# Editing an antibody Fv against a DUF3263 domain-containing protein

The target was a DUF3263 domain-containing protein: MLTDRDIHMLDFERRWWRDPSAKREAIRSEFGVSPVRYFQQLNNLISQPDALDYDPVLVRMLLRRRDG

The starting Fv, numbered sequentially along each chain, was: VH: EVQLQQSGTVLARPGASVKMSCEASGYISTYFIMHWVKQRPGQGLEWIGAILRKNGQKSYIQKFKGKAKLTAVTSTTSVYMELSSLTNEDSAVYYCTLLDFPDYSQYWGQGTLVTVSA VL: EIVLTQSPVTLSVTPGDSVSLSCRASRDVGNGLHWFQQTSHESPRLLIKYGSILASGIPSRFSGSGSGTDFTLSINSVETEDFGMYFCQQHYQNPYTFGGGTKLEIK

The predicted pose of the binder on its target:
Amino acid sequence: MLTDRDIHMLDFERRWWRDPSAKREAIRSEFGVSPVRYFQQLNNLISQPDALDYDPVLVRMLLRRRDG
Amino acid sequence: EVQLQQSGTVLARPGASVKMSCEASGYISTYFIMHWVKQRPGQGLEWIGAILRKNGQKSYIQKFKGKAKLTAVTSTTSVYMELSSLTNEDSAVYYCTLLDFPDYSQYWGQGTLVTVSA
Amino acid sequence: EIVLTQSPVTLSVTPGDSVSLSCRASRDVGNGLHWFQQTSHESPRLLIKYGSILASGIPSRFSGSGSGTDFTLSINSVETEDFGMYFCQQHYQNPYTFGGGTKLEIK
């Protein structure tokens, strides 16, 4: 089962982010980690079957961006 | 603001089942995880399990697997917990609780008292 | 399952004393540990979130510190309304286990 933090990360990625630096600052404030660590955690999250079940459109899009 | 309203007190006999509800109202994001917590009189808090309302993903602590069953109705904000094969050990207050983001606000229901007696 | 061990089990103090309560996790939980107060038969009240962040409406005499496995809740100058039960809970991974609690009581 996904954690509350996992749901928060996926919902955060669903938001409309126009400015990359604004996104990085929001990562630090909302998740308390560096952007590098956040994306490592996100990469692990989107590989989980439970993440795909939660939001298949978002997760497939994020997997395509990572792989290629 | 979120409010969690739980169903009323239950008096039950050993061996029976009980189903209790938790309804979320007020400002609610589209999807949430509802958690359930047990507290026996004069004792600590035990996490029972949780259900993700969107897709029914659920998790139970090992002690409550087979004892508790969590369900959700996708057309409402209601979540249910059923306790089966009741014993005196199940006499407790049961809370529902949720965590709302990004404010990190945590909301608790008022509790449902379950009393199991012959 | 992550076990949270709270100490002491009971702490007897006089109003005005400053105290610290310990919560130790059996595994690294990052900052995913939270503190709750329960002073009656009412629902628990969130005091400290993510190890050190004061929850909304909570007096500044409460503070939290620690990360990973060792966490501390501190109360500077205990007031009469502070007596009751204190629980830690981890939200790092399912199942979201609680500590056994610390009772803060008047001496």

Every structure and outcome described here was computed, and none was measured in an experiment.

1. The call for heavy-chain I51→M was that predicted binding went up. This CDR-H2 residue only grazed target M1, whether as isoleucine or methionine, so its own contacts did not explain the gain. Elsewhere, heavy-chain I33 picked up a contact with target T3. This became the working design.

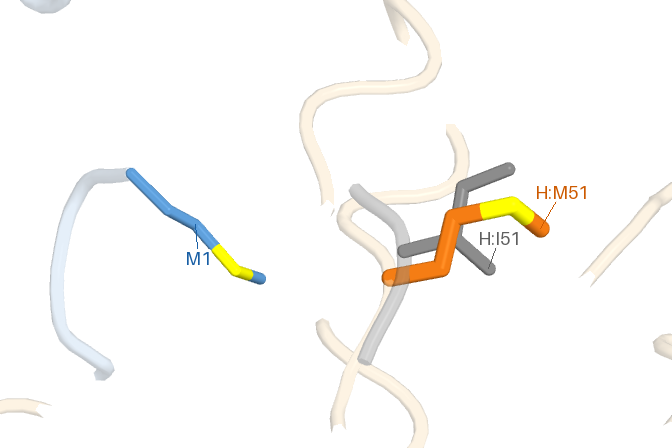
Heavy-chain I51→M near target M1, with the old side chain in gray, the new one in orange and the target in blue. The close-ups each come from a single predicted structure, whose polar contacts are dashed; the text goes by what most predictions agree on, which may be fewer bonds.

2. With heavy-chain I33→Y, the Fv was predicted to bind far less readily. The CDR-H1 isoleucine had nestled against target M1, T3 and D4, whereas the tyrosine version could not be placed reliably on the target. The ring was probably too bulky for the space. Isoleucine stayed.

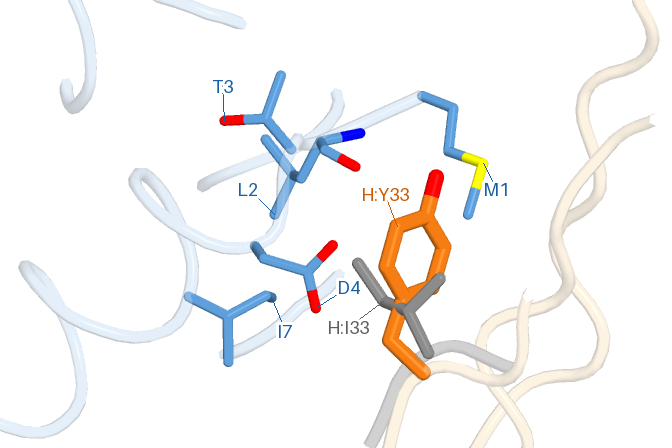
Heavy-chain I33→Y laid onto the earlier design's pose, with target M1, L2, T3, D4 and I7.

3. After heavy-chain N55→G, affinity was expected to fall sharply. The CDR-H2 asparagine had hydrogen-bonded to target D53, and with glycine no convincing complex emerged. The bond need not have been the cause, since glycine can also loosen a loop. The edit was dropped.

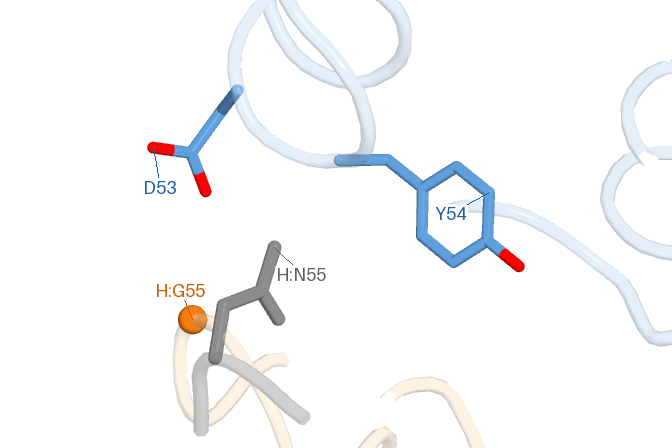
Heavy-chain N55→G beside target D53 and Y54.

4. For heavy-chain L99→T, predicted binding was far down. Leucine in CDR-H3 had rested against target D4, and threonine left the binding arrangement uncertain. A smaller, more polar side chain may have filled this spot too poorly. The working design kept leucine.

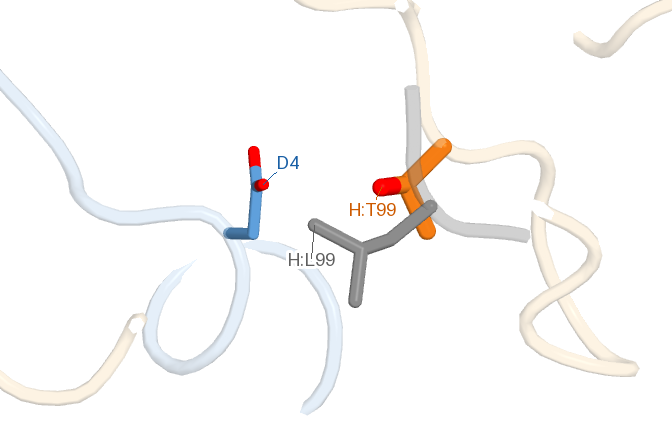
Heavy-chain L99→T next to target D4.

5. Carrying light-chain N94→Y, the Fv was predicted to bind more readily. The CDR-L3 asparagine had hydrogen-bonded to the backbone of target M1. Tyrosine bonded to the backbone of target L2 and lay across M1, L2 and T3, and that broader cover probably helped. Heavy-chain F101 and P102 also gained contacts with target I7 and H8, respectively, while heavy-chain I33 lost target T3. The edit was kept.

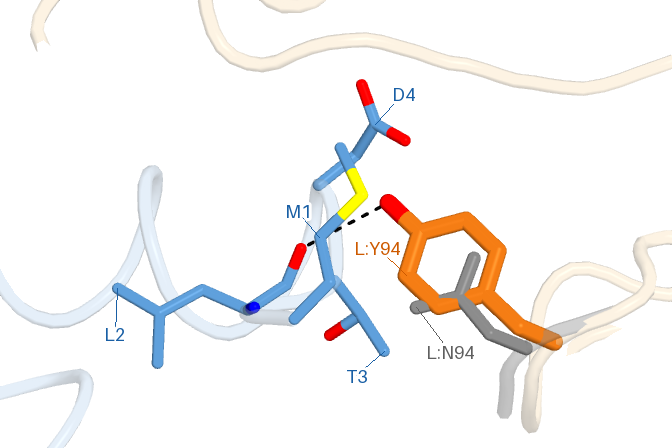
Light-chain N94→Y with target M1, L2, T3 and D4.

6. With light-chain G32→V, affinity was expected to increase. Glycine in CDR-L1 had made no lasting contact, while valine leaned on target R5, plausibly using the nonpolar stretch of the arginine side chain. Heavy-chain contacts shifted too, with Y104 meeting target H8 and I33 leaving target M1, among other changes. Valine joined the working design.

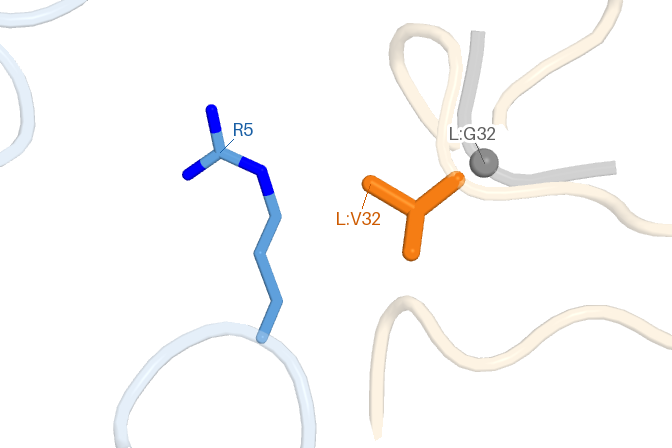
Light-chain G32→V beside target R5.

7. The call for light-chain Y94→N was that predicted binding went down. Asparagine recovered its hydrogen bond to the backbone of target M1 but gave up tyrosine's hold along M1, L2 and T3. New heavy-chain contacts with target M1 and I7 apparently did not compensate, which supported the case for the ring. Tyrosine stayed.

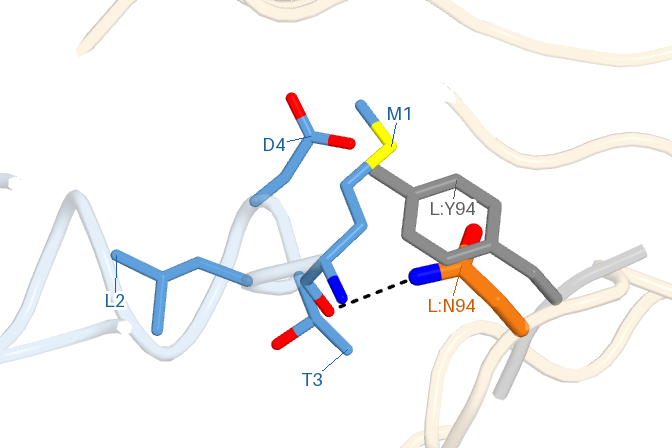
Light-chain Y94→N with target M1, L2, T3 and D4.

8. Given heavy-chain F101→L, the Fv was predicted to bind much less readily. The CDR-H3 phenylalanine had spanned target D4, I7, H8 and D11 along one face of a helix, while leucine reached only H8. Light-chain N31 and V32 also lost target contacts, suggesting that the ring helped seat the wider interface. The edit was rejected.

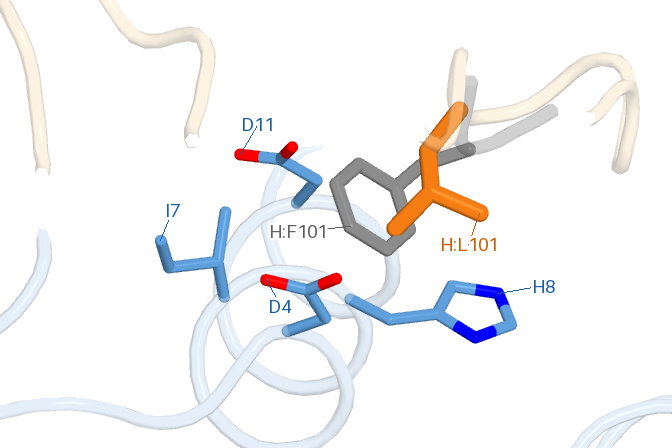
Heavy-chain F101→L with target D4, I7, H8 and D11.

9. Following light-chain G30→D, affinity was expected to rise. This CDR-L1 glycine had no consistent partner, but aspartate formed salt bridges with target R5 and R37 and a hydrogen bond with target Q41. Matching a negative charge to that positive patch was the likely benefit. Heavy-chain N55 regained its bond to target D53, while heavy-chain Y31 and L52 lost some packing. The edit was carried forward.

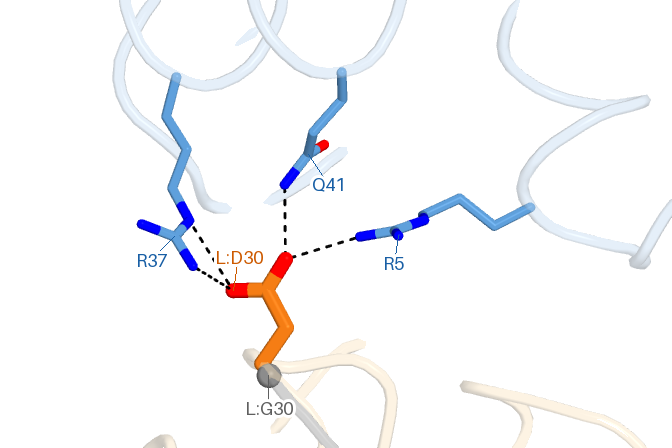
Light-chain G30→D with target R5, R37 and Q41.

10. For heavy-chain K54→L, predicted binding was flat. The CDR-H2 lysine had hydrogen-bonded to the backbone of target Y54, and leucine pressed against that residue instead. Heavy-chain N55 lost its bond to target D53. Nonpolar contact seemed to make up for the polar losses, and the working design kept lysine.

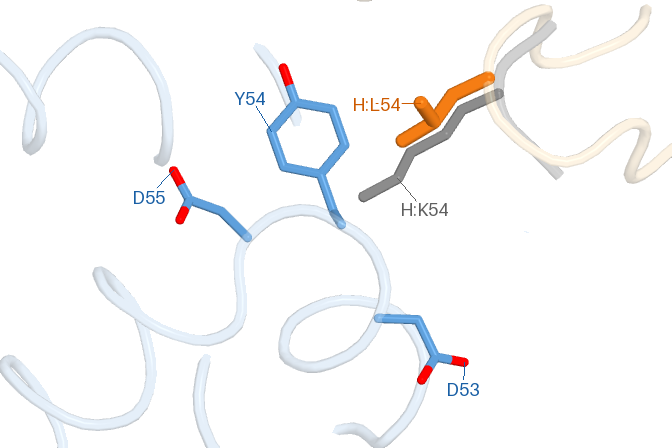
Heavy-chain K54→L near target D53, Y54 and D55.

11. With light-chain Y96→F, the Fv was predicted to bind much as before. The CDR-L3 tyrosine had hydrogen-bonded to the side chain and backbone of target D4. Phenylalanine, lacking the hydroxyl, sat against target T3, while light-chain H91 formed a bond to target D4 that may have covered the loss. The edit was not kept.

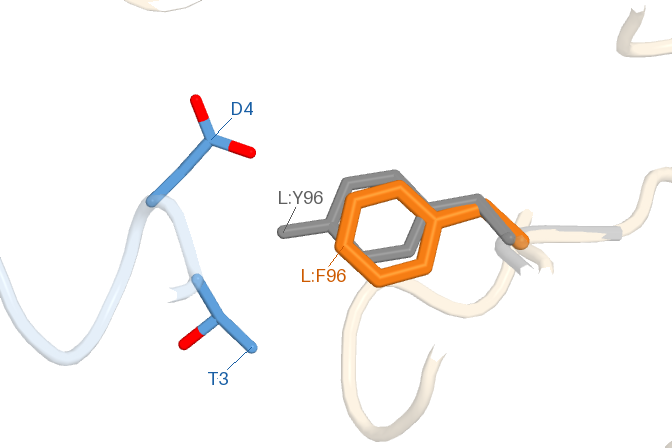
Light-chain Y96→F beside target T3 and D4.

12. After heavy-chain M51→I, affinity was expected to stay put. Both residues only brushed target M1, and the contacts did not reveal why methionine's earlier advantage no longer showed. Methionine remained in the working design.

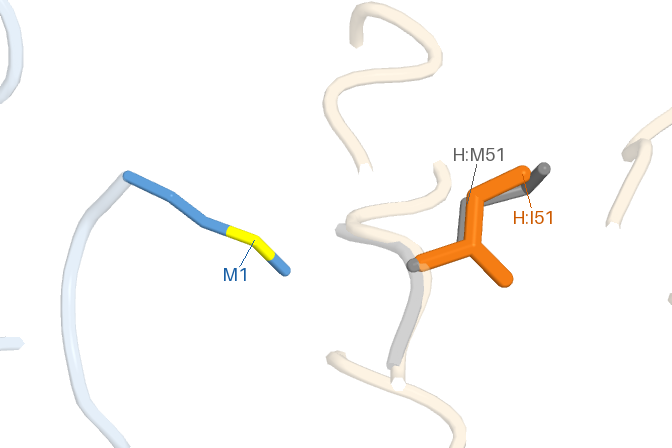
Heavy-chain M51→I near target M1.

13. The call for heavy-chain K54→F was that predicted binding held level. The ring lay against target D53 and Y54, replacing lysine's hydrogen bond to the Y54 backbone. Heavy-chain N55 and Q57 lost their bonds to target D53 and D50, respectively. It looked like another even trade, and lysine stayed.

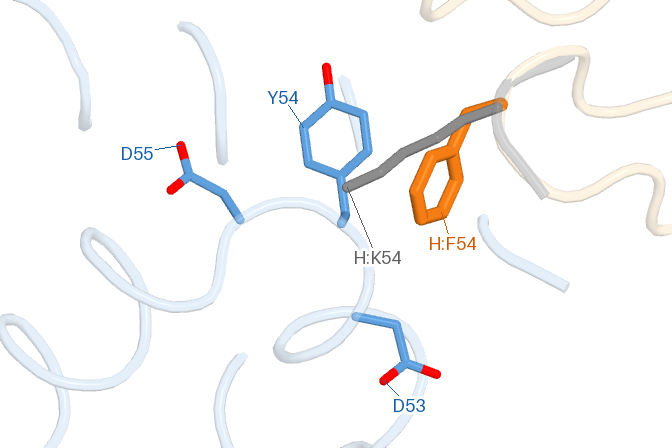
Heavy-chain K54→F near target D53, Y54 and D55.

14. Carrying heavy-chain P102→T, the Fv was predicted to bind about as readily. The CDR-H3 proline had only skimmed target H8, R15 and E30, and threonine found no stable contact, so there was probably little to lose. Proline was retained.

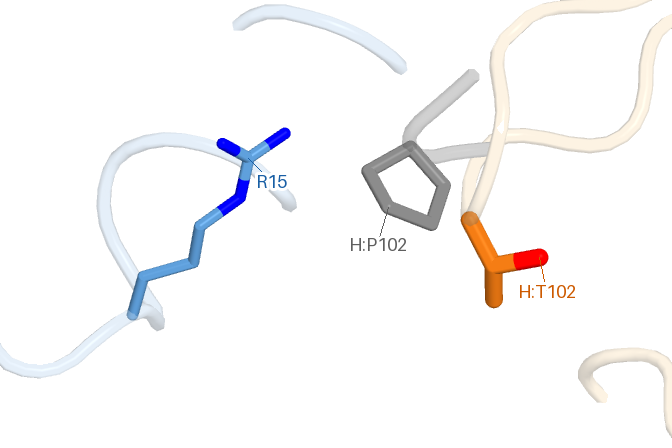
Heavy-chain P102→T near target R15.

15. With light-chain Y92→Q, affinity was expected to remain about the same. The CDR-L3 tyrosine had lightly touched target T3 and R5, while glutamine hydrogen-bonded to R5. Such a bond competes with water, which may be why it brought no clear gain. The edit was set aside.

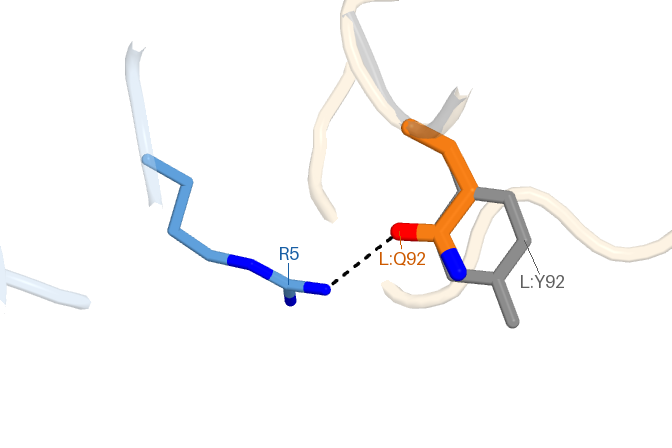
Light-chain Y92→Q beside target R5.

16. For heavy-chain L99→F, predicted binding was essentially flat. Phenylalanine made less contact with target D4 than leucine had. Heavy-chain L52 met target Y54 and light-chain I53 met target G32, while heavy-chain N55 let go of target D53. Set beside the threonine result, this suggested that nonpolar bulk mattered more here than close contact with D4. Leucine stayed.

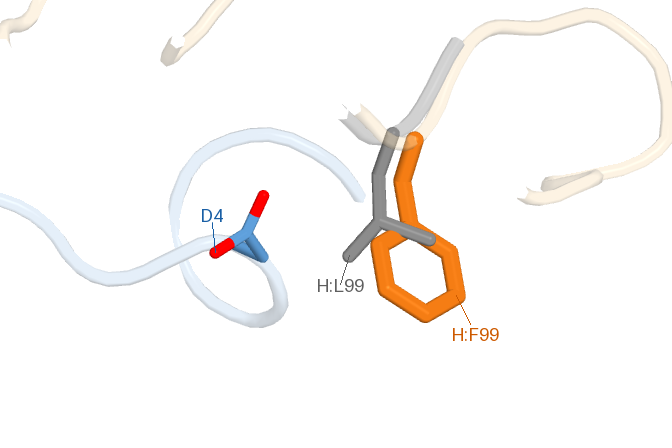
Heavy-chain L99→F next to target D4.

17. Given heavy-chain Y31→I, the Fv was predicted to bind as before. Either side chain at this CDR-H1 position rested on target Y54, so an aromatic ring seemed unnecessary. The working design was left unchanged.

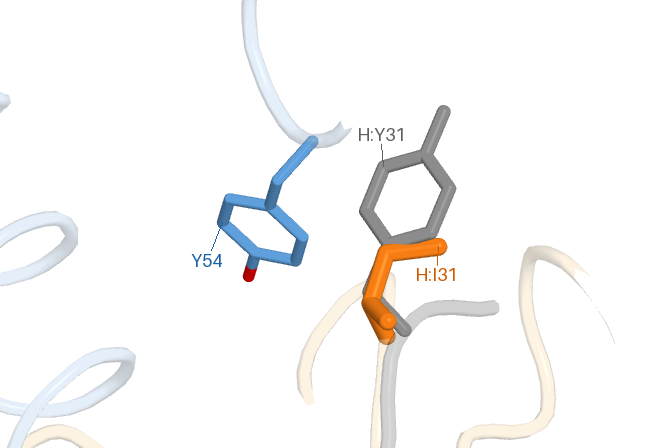
Heavy-chain Y31→I beside target Y54.

The best design overall combined heavy-chain I51→M with light-chain G30→D + G32→V + N94→Y. It was predicted to bind far better than the starting Fv, and its interface was modelled with confidence.

Its sequence was: VH: EVQLQQSGTVLARPGASVKMSCEASGYISTYFIMHWVKQRPGQGLEWIGAMLRKNGQKSYIQKFKGKAKLTAVTSTTSVYMELSSLTNEDSAVYYCTLLDFPDYSQYWGQGTLVTVSA VL: EIVLTQSPVTLSVTPGDSVSLSCRASRDVDNVLHWFQQTSHESPRLLIKYGSILASGIPSRFSGSGSGTDFTLSINSVETEDFGMYFCQQHYQYPYTFGGGTKLEIK

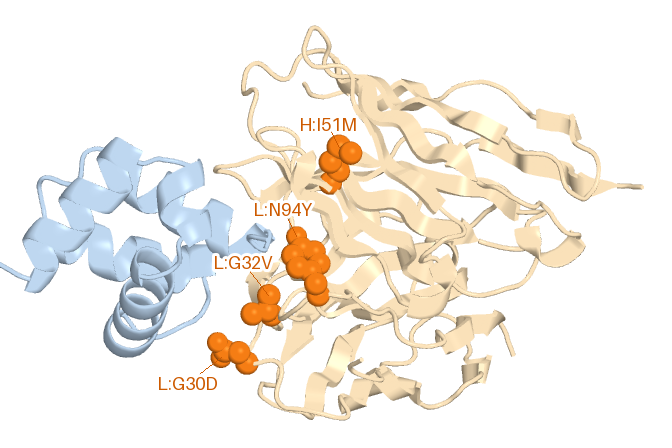
The whole final complex, with the target in pale blue, the binder in pale orange and the side chains that differ from the start as orange spheres.

Against this target, the predictions favored an acidic side chain at light-chain 30, facing target R5 and R37, and a compact nonpolar one at light-chain 32, against target R5. At light-chain 94 they preferred a tyrosine covering the target's N-terminus. The target's first helix was best served by an aromatic ring at heavy-chain 101, isoleucine at heavy-chain 33 and a large nonpolar residue at heavy-chain 99. Heavy-chain H35 and light-chain Y96 supplied hydrogen bonds to target D4, although the tyrosine's hydroxyl was dispensable.

Heavy-chain 31, 54 and 102 and light-chain 92 tolerated the replacements tried without gaining from them, and the case for methionine at heavy-chain 51 was mixed. The predictions argued against asparagine at light-chain 94, and most strongly against tyrosine at heavy-chain 33, glycine at heavy-chain 55, threonine at heavy-chain 99 and leucine at heavy-chain 101.